Designing a nanobody against a halobacterial gamma-glutamylcyclotransferase

A loop tyrosine, with an arginine just before it, is the landmark of our site on a putative gamma-glutamylcyclotransferase from Halobacteria. Around it lie short helices and loops bearing several acidic side chains.

The target sequence is: MDVFVYGTLTDPERVASVVSAYEFLAEATLHGLHRVDGRYPTLAPGGTVSGRVLRTQEVEALDAYEGVETGLYVRVSVPRDTPESDAAVAVYVGDPNSLGADAEWPGRGSFPERVRRFVRENEVVVRTRE

The starting nanobody is: QVKLQQSGGGLVQPGGSLRLSCAASESLSSFLVAGWYRQAPGNQRELVATILISGSTKYADSVKGRFTISRDNAKNTVYLQMNNLEPGDTAVYYCNLFNRDEDGNNIHYWGQGTQVTVSS

Structure prediction before any mutation:
């Protein structure tokens, strides 16, 4: 799985504490979302954020670290805009109310439903440098 | 050190109800997530329900519509209301508080476990 990371997982020491095998593939930009700070970083609709693409097979370890099972972060699939690959990239988005972050997700329904709908409808994409 | 004291389990007939309680030694508002897990013999511990500091809740599909997680911040207590209990709900139930420290490490605090047995 390839993951766009923009917070604590941009640090190699943090990644090594969470997964046993990984590779940082590229610096990248996520278009259509921007970083907001709370207790931990998350994303909000609009703009861009710089980050890195991380590759690992240990999806469950990353999900556990981000608290996906509890609902603290949601993992969503984002298209990649690069000639070398059209494979989707995962992105973790944290619940702004639980993190104390200034983000509003439009629409109705649960936080994960609003995030997935926004990503689908607003051409949120990951672009690698080079 | 955070301490979690559980109560409220026991033996109940199918279709019955139980309410589990988990009292924390510190303010619940200090934790990002509170939850209930369960473990039957020979199985992995599974998530049952969570409540985030925001008040948002999440449930396992197997308990959706039958179980309700709640909290009382004044009493520092997390509850699990269990209705329409089935034999498959028989397990040890654990409450959990989750936080992340300043270095980004995930920290889980576990209660001692409460047996719930559903049998005719």
């Amino acid at each position: 799985m390839d993951v766009f990371v923009y917070g604590t997982l941009t640090d190699p020491e943090r990644v090594a504490s969470v997964v046993s095998a990984y590779e940082f593939l590229a610096e990248a930009t996520l278009h259509g979302l921007h970083r907001v700070d709370g207790r931990y970083p998350t994303l909000a609709p609009g703009g861009t954020v710089s980050g890195r693409v991380l590759r690992t097979q240990e999806v469950e370890a990353l999900d556990a670290y981000e608290g996906v099972e509890t609902g603290l972060y949601v993992r969503v699939s984002v298209p990649r805009d690069t000639p070398e690959s059209d494979a989707a990239v995962a992105v973790y988005v944290g619940d702004p109310n639980s993190l104390g972050a200034d983000a509003e997700w439009p629409g109705r329904g649960s936080f994960p439903e609003r995030v997935r709908r926004f990503v689908r409808e607003n051409e949120v994409v990951v672009r690698t440098r080079e | 050190q955070v301490k979690l004291q559980q109560s409220g389990g026991g033996l109940v007939q199918p279709g019955g109800s139980l309410r589990l309680s988990c009292a924390a030694s510190e303010s619940l508002s200090s934790f990002l997530v509170a939850g209930w897990y369960r473990q039957a013999p020979g199985n992995q511990r599974e998530l049952v329900a969570t409540i985030l500091i925001s008040g948002s809740t999440k449930y396992a599909d197997s308990v959706k519509g039958r179980f309700t997680i709640s909290r009382d911040n004044a009493k520092n207590t997390v509850y699990l209301q269990m209705n329409n209990l089935e034999p498959g709900d028989t397990a040890v139930y654990y409450c959990n508080l989750f936080n992340r420290d300043e270095d980004g490490n995930n920290i889980h605090y576990w209660g001692q476990g409460t047996q719930v047995t559903v049998s005719s």

Structures and outcomes alike are computed, so each verdict comes from a model's rating of the interface rather than an experiment. Numbering runs sequentially along each chain, not by an antibody scheme. Every substitution is in the binder, and every residue it contacts is the target's. Each variant is built on and compared with the incumbent, the best design so far.

1. What happens with Ile53 to Ala, Phe98 to Asn and Arg100 to Trp? In CDR2, Ile53 rests on Ser98. In CDR3, Phe98 grazes Leu72, while Arg100 packs against and hydrogen-bonds with Tyr40 and Tyr65. The predicted effect is strongly negative, and no reliable complex emerges. Losing the well-connected arginine is a plausible cause, though the three changes cannot be separated.

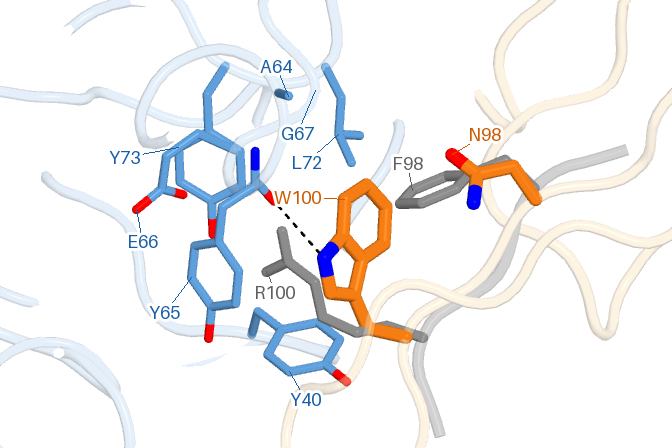
Arg100 to Trp and Phe98 to Asn near target Tyr40, Tyr65 and Leu72, with old side chains gray, new ones orange and target residues blue. In every panel, a dashed line is a polar contact in that particular model; the text follows the consensus of the predictions, so the two can differ.

2. How do Leu32 to Asn and Ser54 to Asp fare? Leu32, in CDR1, leans on Arg39, and Ser54, in CDR2, hydrogen-bonds to Asp95 and Ser98. This variant ranks far worse, and the model cannot place it with confidence. It may suffer from losing hydrophobic packing, from bringing two carboxylates together, or both.

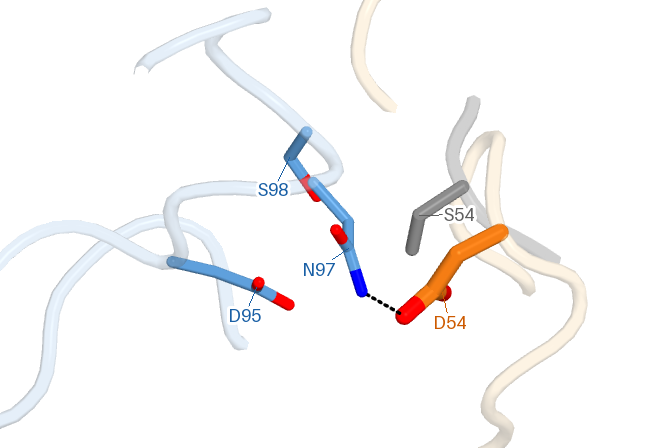
Ser54 to Asp beside target Asp95, Asn97 and Ser98.

3. What about Leu32 to Phe with Leu52 to Glu? The first leucine touches Arg39, and the second lies across Gly71, Leu72, Asp95 and Ser98. Predicted affinity decreases sharply, leaving no dependable structure. Glutamate probably sits poorly between a leucine and an aspartate, and the phenyl ring may also be too bulky.

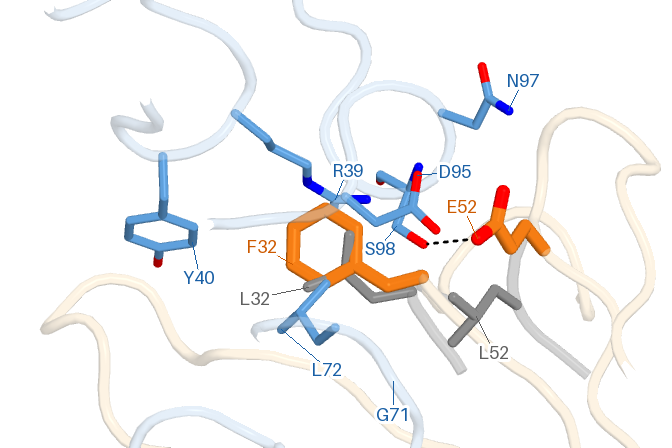
Leu52 to Glu and Leu32 to Phe among target Arg39, Tyr40, Leu72 and Asp95.

4. Asn105, in CDR3, hydrogen-bonds to Arg14, so what does Asn105 to Tyr do? It is predicted to be helpful, and this variant becomes the incumbent. Tyrosine keeps a hydrogen bond to Arg14 and also packs against Arg14 and Ser17, so the ring likely adds buried surface without sacrificing polar contact. Elsewhere, Leu32 reaches Tyr40, while Leu52 and Ser54 let go of Asp95.

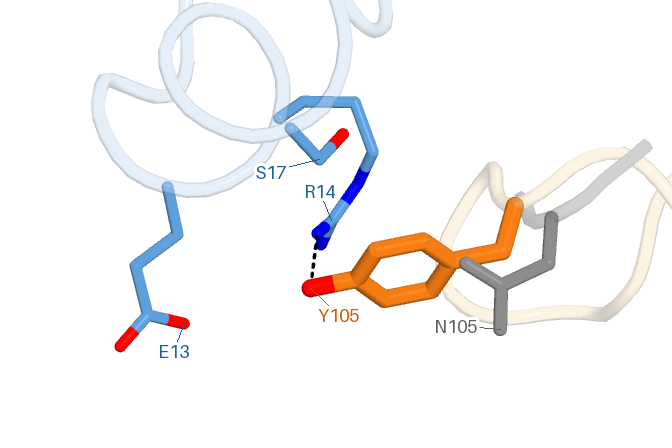
Asn105 to Tyr next to target Glu13, Arg14 and Ser17.

5. Where do Asp101 to Glu and Tyr105 to Val take us? Asp101 bonds to Tyr40 through its backbone, and Tyr105 covers Arg14 and Ser17. The pair is inferior by the score. Glu101 keeps the backbone bond, but Val105 hardly reaches Arg14, which makes the missing ring and hydrogen bond the likelier explanation.

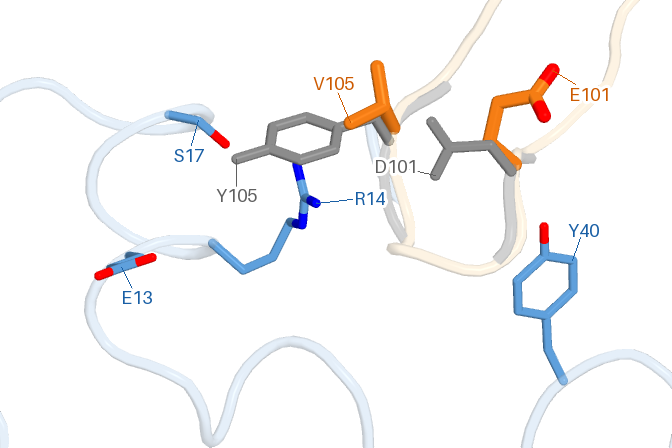
Tyr105 to Val and Asp101 to Glu, with target Arg14, Ser17 and Tyr40.

6. What follows from Val33 to Met and Ile53 to Thr? Val33 sits against Thr70, and Ile53 against Ser98. The variant ranks worse. Methionine still meets Thr70, but threonine only brushes Ser98, and Lys58 loses its bond to the Glu69 backbone. The smaller, more polar residue at 53 may leave the fit looser.

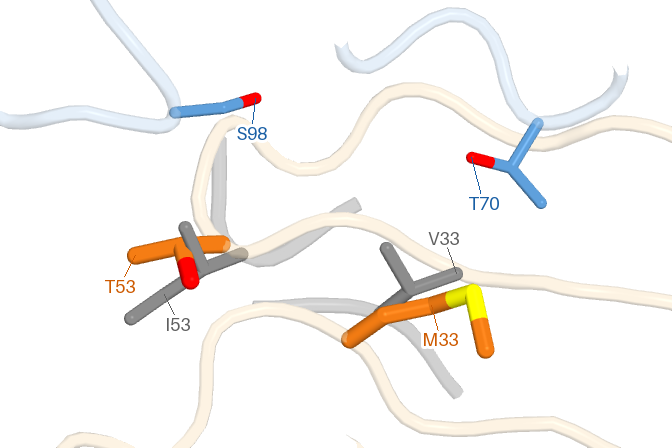
Val33 to Met and Ile53 to Thr, with target Thr70 and Ser98.

7. How does the interface respond to Ser54 to Asp, Lys58 to Asn and Arg100 to Phe? Ser54 hydrogen-bonds to Ser98, Lys58 to the backbone of Val68 and Glu69, and Arg100 now has a salt bridge with Glu66. Together they are predicted to be very harmful. Asp54 lands near the like-charged Asp95, Asn58 bonds to the Thr70 backbone instead, and Phe100 stays on Tyr40 but loses Tyr65 and Glu66. Removing two positive charges and adding a negative one probably suits this acidic surface badly.

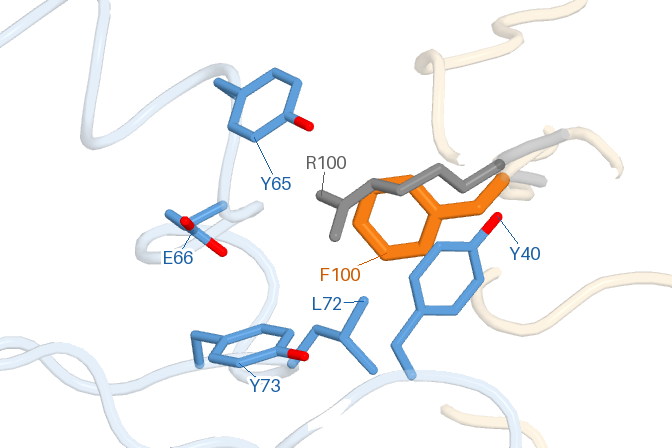
Arg100 to Phe among target Tyr40, Tyr65, Glu66 and Leu72.

8. Ser54 bonds to Ser98 and Asp101 to Tyr40, so what comes of Ser54 to Thr with Asp101 to Thr? The predicted effect is negative. Thr54 still packs on Asn97 and Ser98, but both hydrogen bonds disappear, as does that from Lys58 to Glu69. Threonine keeps serine's hydroxyl, yet its extra methyl may spoil the bonding geometry.

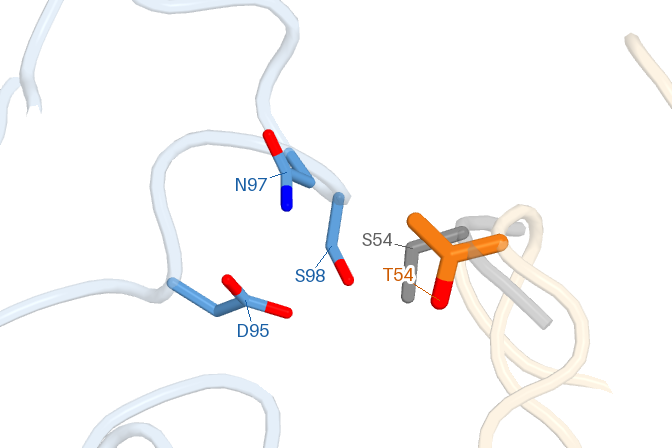
Ser54 to Thr facing target Asp95, Asn97 and Ser98.

9. What should we expect of Ser29 to Leu, Ser30 to Gln and Lys58 to Arg? In CDR1, Ser29 has no consistent partner and Ser30 skims Arg39, while Lys58 lies along Val68, Glu69 and Thr70. Predicted affinity increases, and all three are carried into a new incumbent. Leu29 brushes Arg39, and the Gln30 backbone bonds to it. Arg58 bonds to the Val68 backbone and packs on Thr70 and Gly71. Either the closer CDR1 or the broader guanidinium group could be responsible.

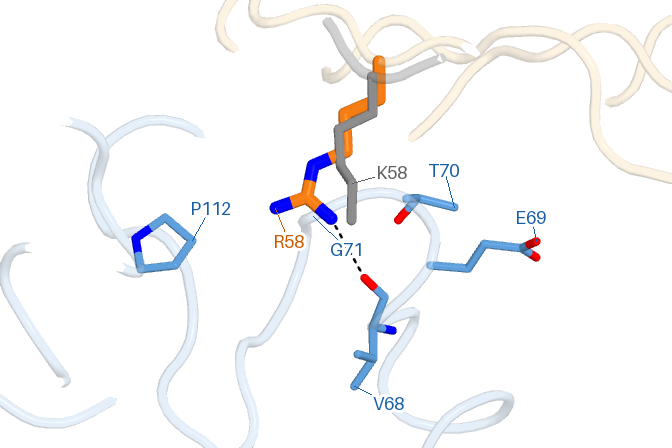
Lys58 to Arg along target Val68, Glu69, Thr70 and Gly71.

10. With Leu32 nestled against Arg39 and Tyr40, what does Leu32 to Met bring? The variant is far inferior by the score and yields no trustworthy binding mode. Since methionine is also hydrophobic and similar in size, this position seems sensitive to shape, perhaps needing a branched, less flexible side chain.

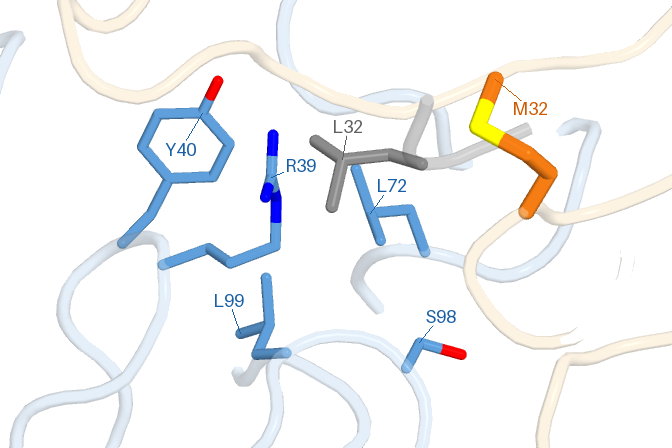
Leu32 to Met near target Arg39, Tyr40, Leu72 and Leu99.

11. And what of Leu32 to Ile with Val33 to Ile? Leu32 contacts Arg39 and Tyr40, and Val33 contacts Thr70. This variant ranks better and takes over as incumbent. Ile32 keeps both partners and adds Leu72 and Leu99, while Ile33 spans Thr70 and Leu72. The Leu29 backbone gains a bond to Arg39, although Asp101 loses its bond to Tyr40. Together, the isoleucines appear to fill a hydrophobic patch more completely.

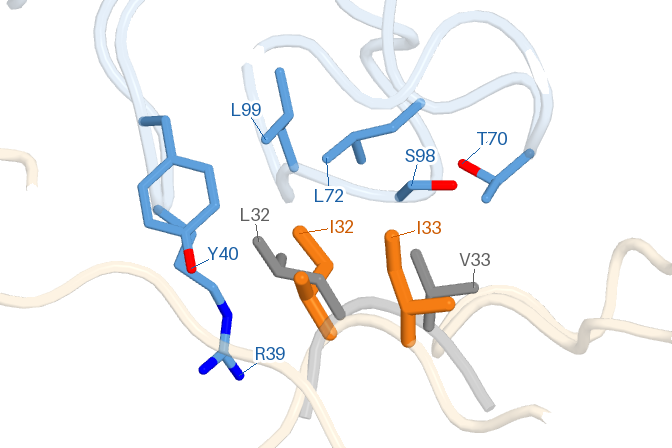
Leu32 to Ile and Val33 to Ile, with target Tyr40, Thr70, Leu72 and Leu99.

12. How do Leu52 to Met and Arg58 to Lys compare? Leu52 packs on Leu72 and Ser98, and Arg58 touches Thr70 and bonds to the Glu69 backbone. Predicted affinity decreases. Met52 extends to Thr70 and Gly71, and Lys58 keeps the backbone bond, though Ser54 stops packing on Ser98. The contacts offer no clear explanation.

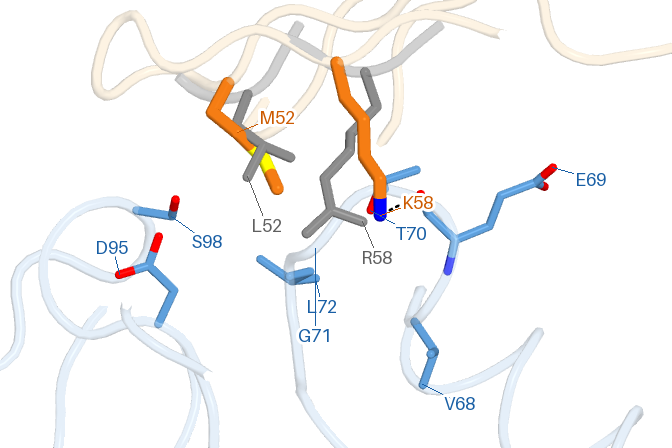
Leu52 to Met and Arg58 to Lys, with target Glu69, Thr70, Leu72 and Ser98.

13. Gly104, in CDR3, makes a backbone hydrogen bond with Tyr65, so what is the effect of Gly104 to Arg? It is predicted to be severely harmful, with no convincing complex. The loop may need a conformation that glycine adopts easily, or arginine may crowd the site and repel the nearby Arg14.

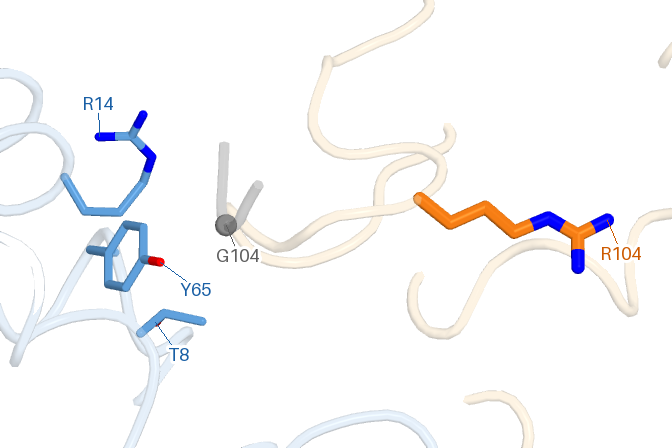
Gly104 to Arg near target Thr8, Arg14 and Tyr65.

14. What happens when Phe31 to Leu, Arg58 to Gly and Tyr105 to Leu come together? Phe31 only grazes Arg39, Arg58 holds Glu69 and Thr70, and Tyr105 holds Arg14 and Ser17. The variant ranks much worse, and its placement is uncertain. Two aromatic rings and two hydrogen-bonding side-chain groups go at once, so any of the changes could contribute.

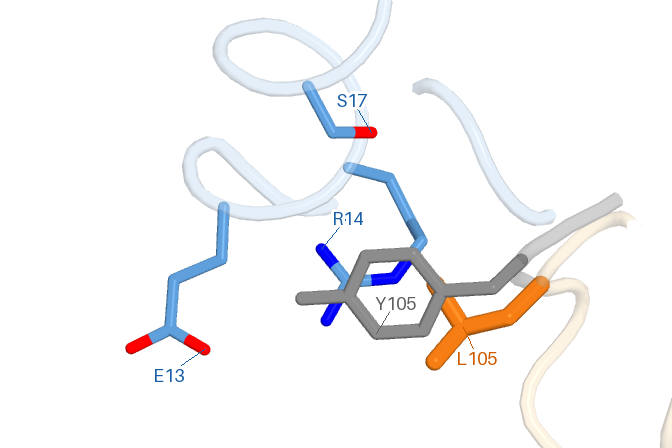
Tyr105 to Leu beside target Glu13, Arg14 and Ser17.

15. What do Ile33 to Thr and Ser54 to Asp produce? Ile33 covers Thr70 and Leu72, and Ser54 sits against Asn97 and Ser98. The predicted effect is heavily negative, with no settled binding mode. Threonine offers Leu72 less hydrophobic surface, and aspartate may again clash in charge with Asp95, though it is never tested alone.

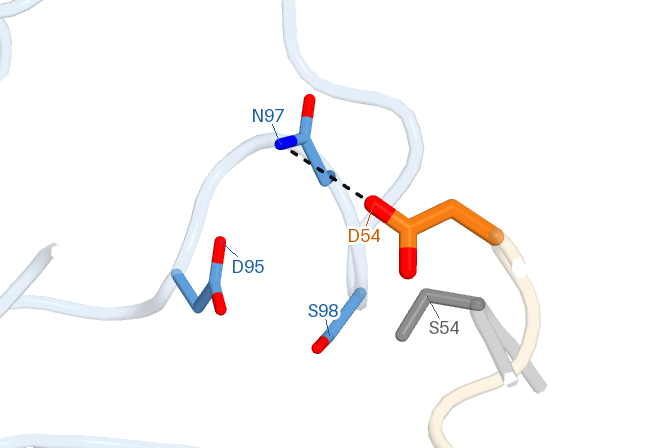
Ser54 to Asp with target Asp95, Asn97 and Ser98.

16. How about Ile32 to Leu, Ile53 to Leu and Asp103 to Glu? Ile32 touches Arg39, Tyr40, Leu72 and Leu99, Ile53 touches Ser98, and the Asp103 backbone bonds to Arg14. Predicted affinity decreases steeply. Glu103 preserves its bond, but Leu32 loses both target leucines and Leu53 makes only glancing contact. Moving the branch point of these side chains seems to undo their packing.

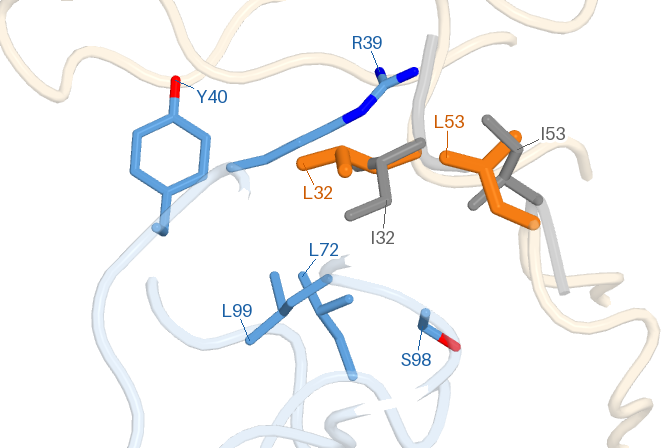
Ile32 to Leu and Ile53 to Leu among target Arg39, Leu72, Ser98 and Leu99.

17. Phe31 makes only light contact with Arg39, so what does Phe31 to Ile change? The variant is greatly inferior by the score. Ile31 has no lasting target contact, and its neighbor Ile32 loses Leu99. Direct contacts hardly account for so large a drop, and the ring may instead support the shape of CDR1.

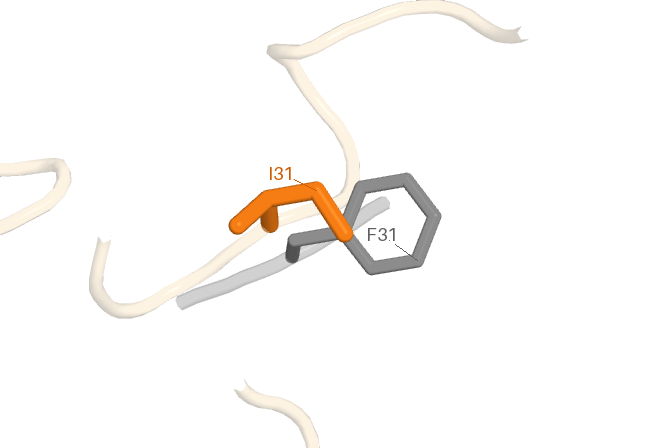
Phe31 to Ile, with no target residue close enough to be drawn.

18. Gln30 now just skims Arg39, so what is the result of Gln30 to Glu? It is predicted to be harmless but brings no real gain, and the incumbent stays. Glu30 also only skims Arg39, forming no salt bridge, perhaps because it remains largely in solvent.

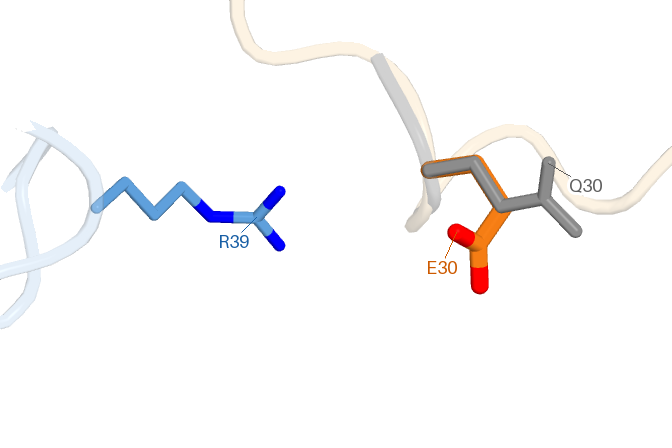
Gln30 to Glu near target Arg39.

The best design is variant 11, which carries Ser29 to Leu, Ser30 to Gln, Leu32 to Ile, Val33 to Ile, Lys58 to Arg and Asn105 to Tyr. It ranks far better than the start, and its interface is predicted with confidence.

Its sequence is: QVKLQQSGGGLVQPGGSLRLSCAASESLLQFIIAGWYRQAPGNQRELVATILISGSTRYADSVKGRFTISRDNAKNTVYLQMNNLEPGDTAVYYCNLFNRDEDGYNIHYWGQGTQVTVSS

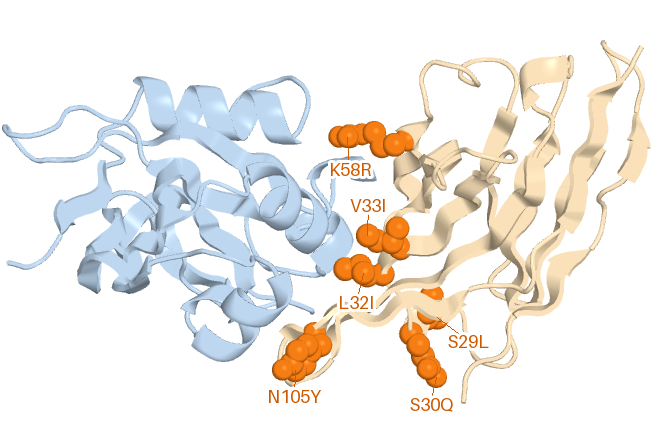
The whole final complex, with the target pale blue, the binder pale orange and side chains that differ from the start as orange spheres.

What, then, does this target want from a binder? The predictions favor isoleucines at binder positions 32 and 33, covering target Tyr40, Thr70, Leu72 and Leu99, with Phe31 kept beside them. In CDR2, they favor branched hydrophobic Leu52 and Ile53 and a small hydrogen-bonding Ser54 against target Ser98, plus Arg58 along target Glu69 and Thr70. In CDR3, they favor Arg100 reaching target Tyr40, Tyr65 and Glu66, glycine at 104, and tyrosine at 105 for packing and hydrogen bonding with target Arg14. Binder position 30 accepts either glutamine or glutamate.

The clearest things to avoid, each tested alone, are isoleucine at binder position 31, methionine at 32 and arginine at 104. On the less certain evidence of combined substitutions, the predictions also disfavor acidic side chains at 52 or 54, near target Asp95, and the loss of positive charge at 58 or 100.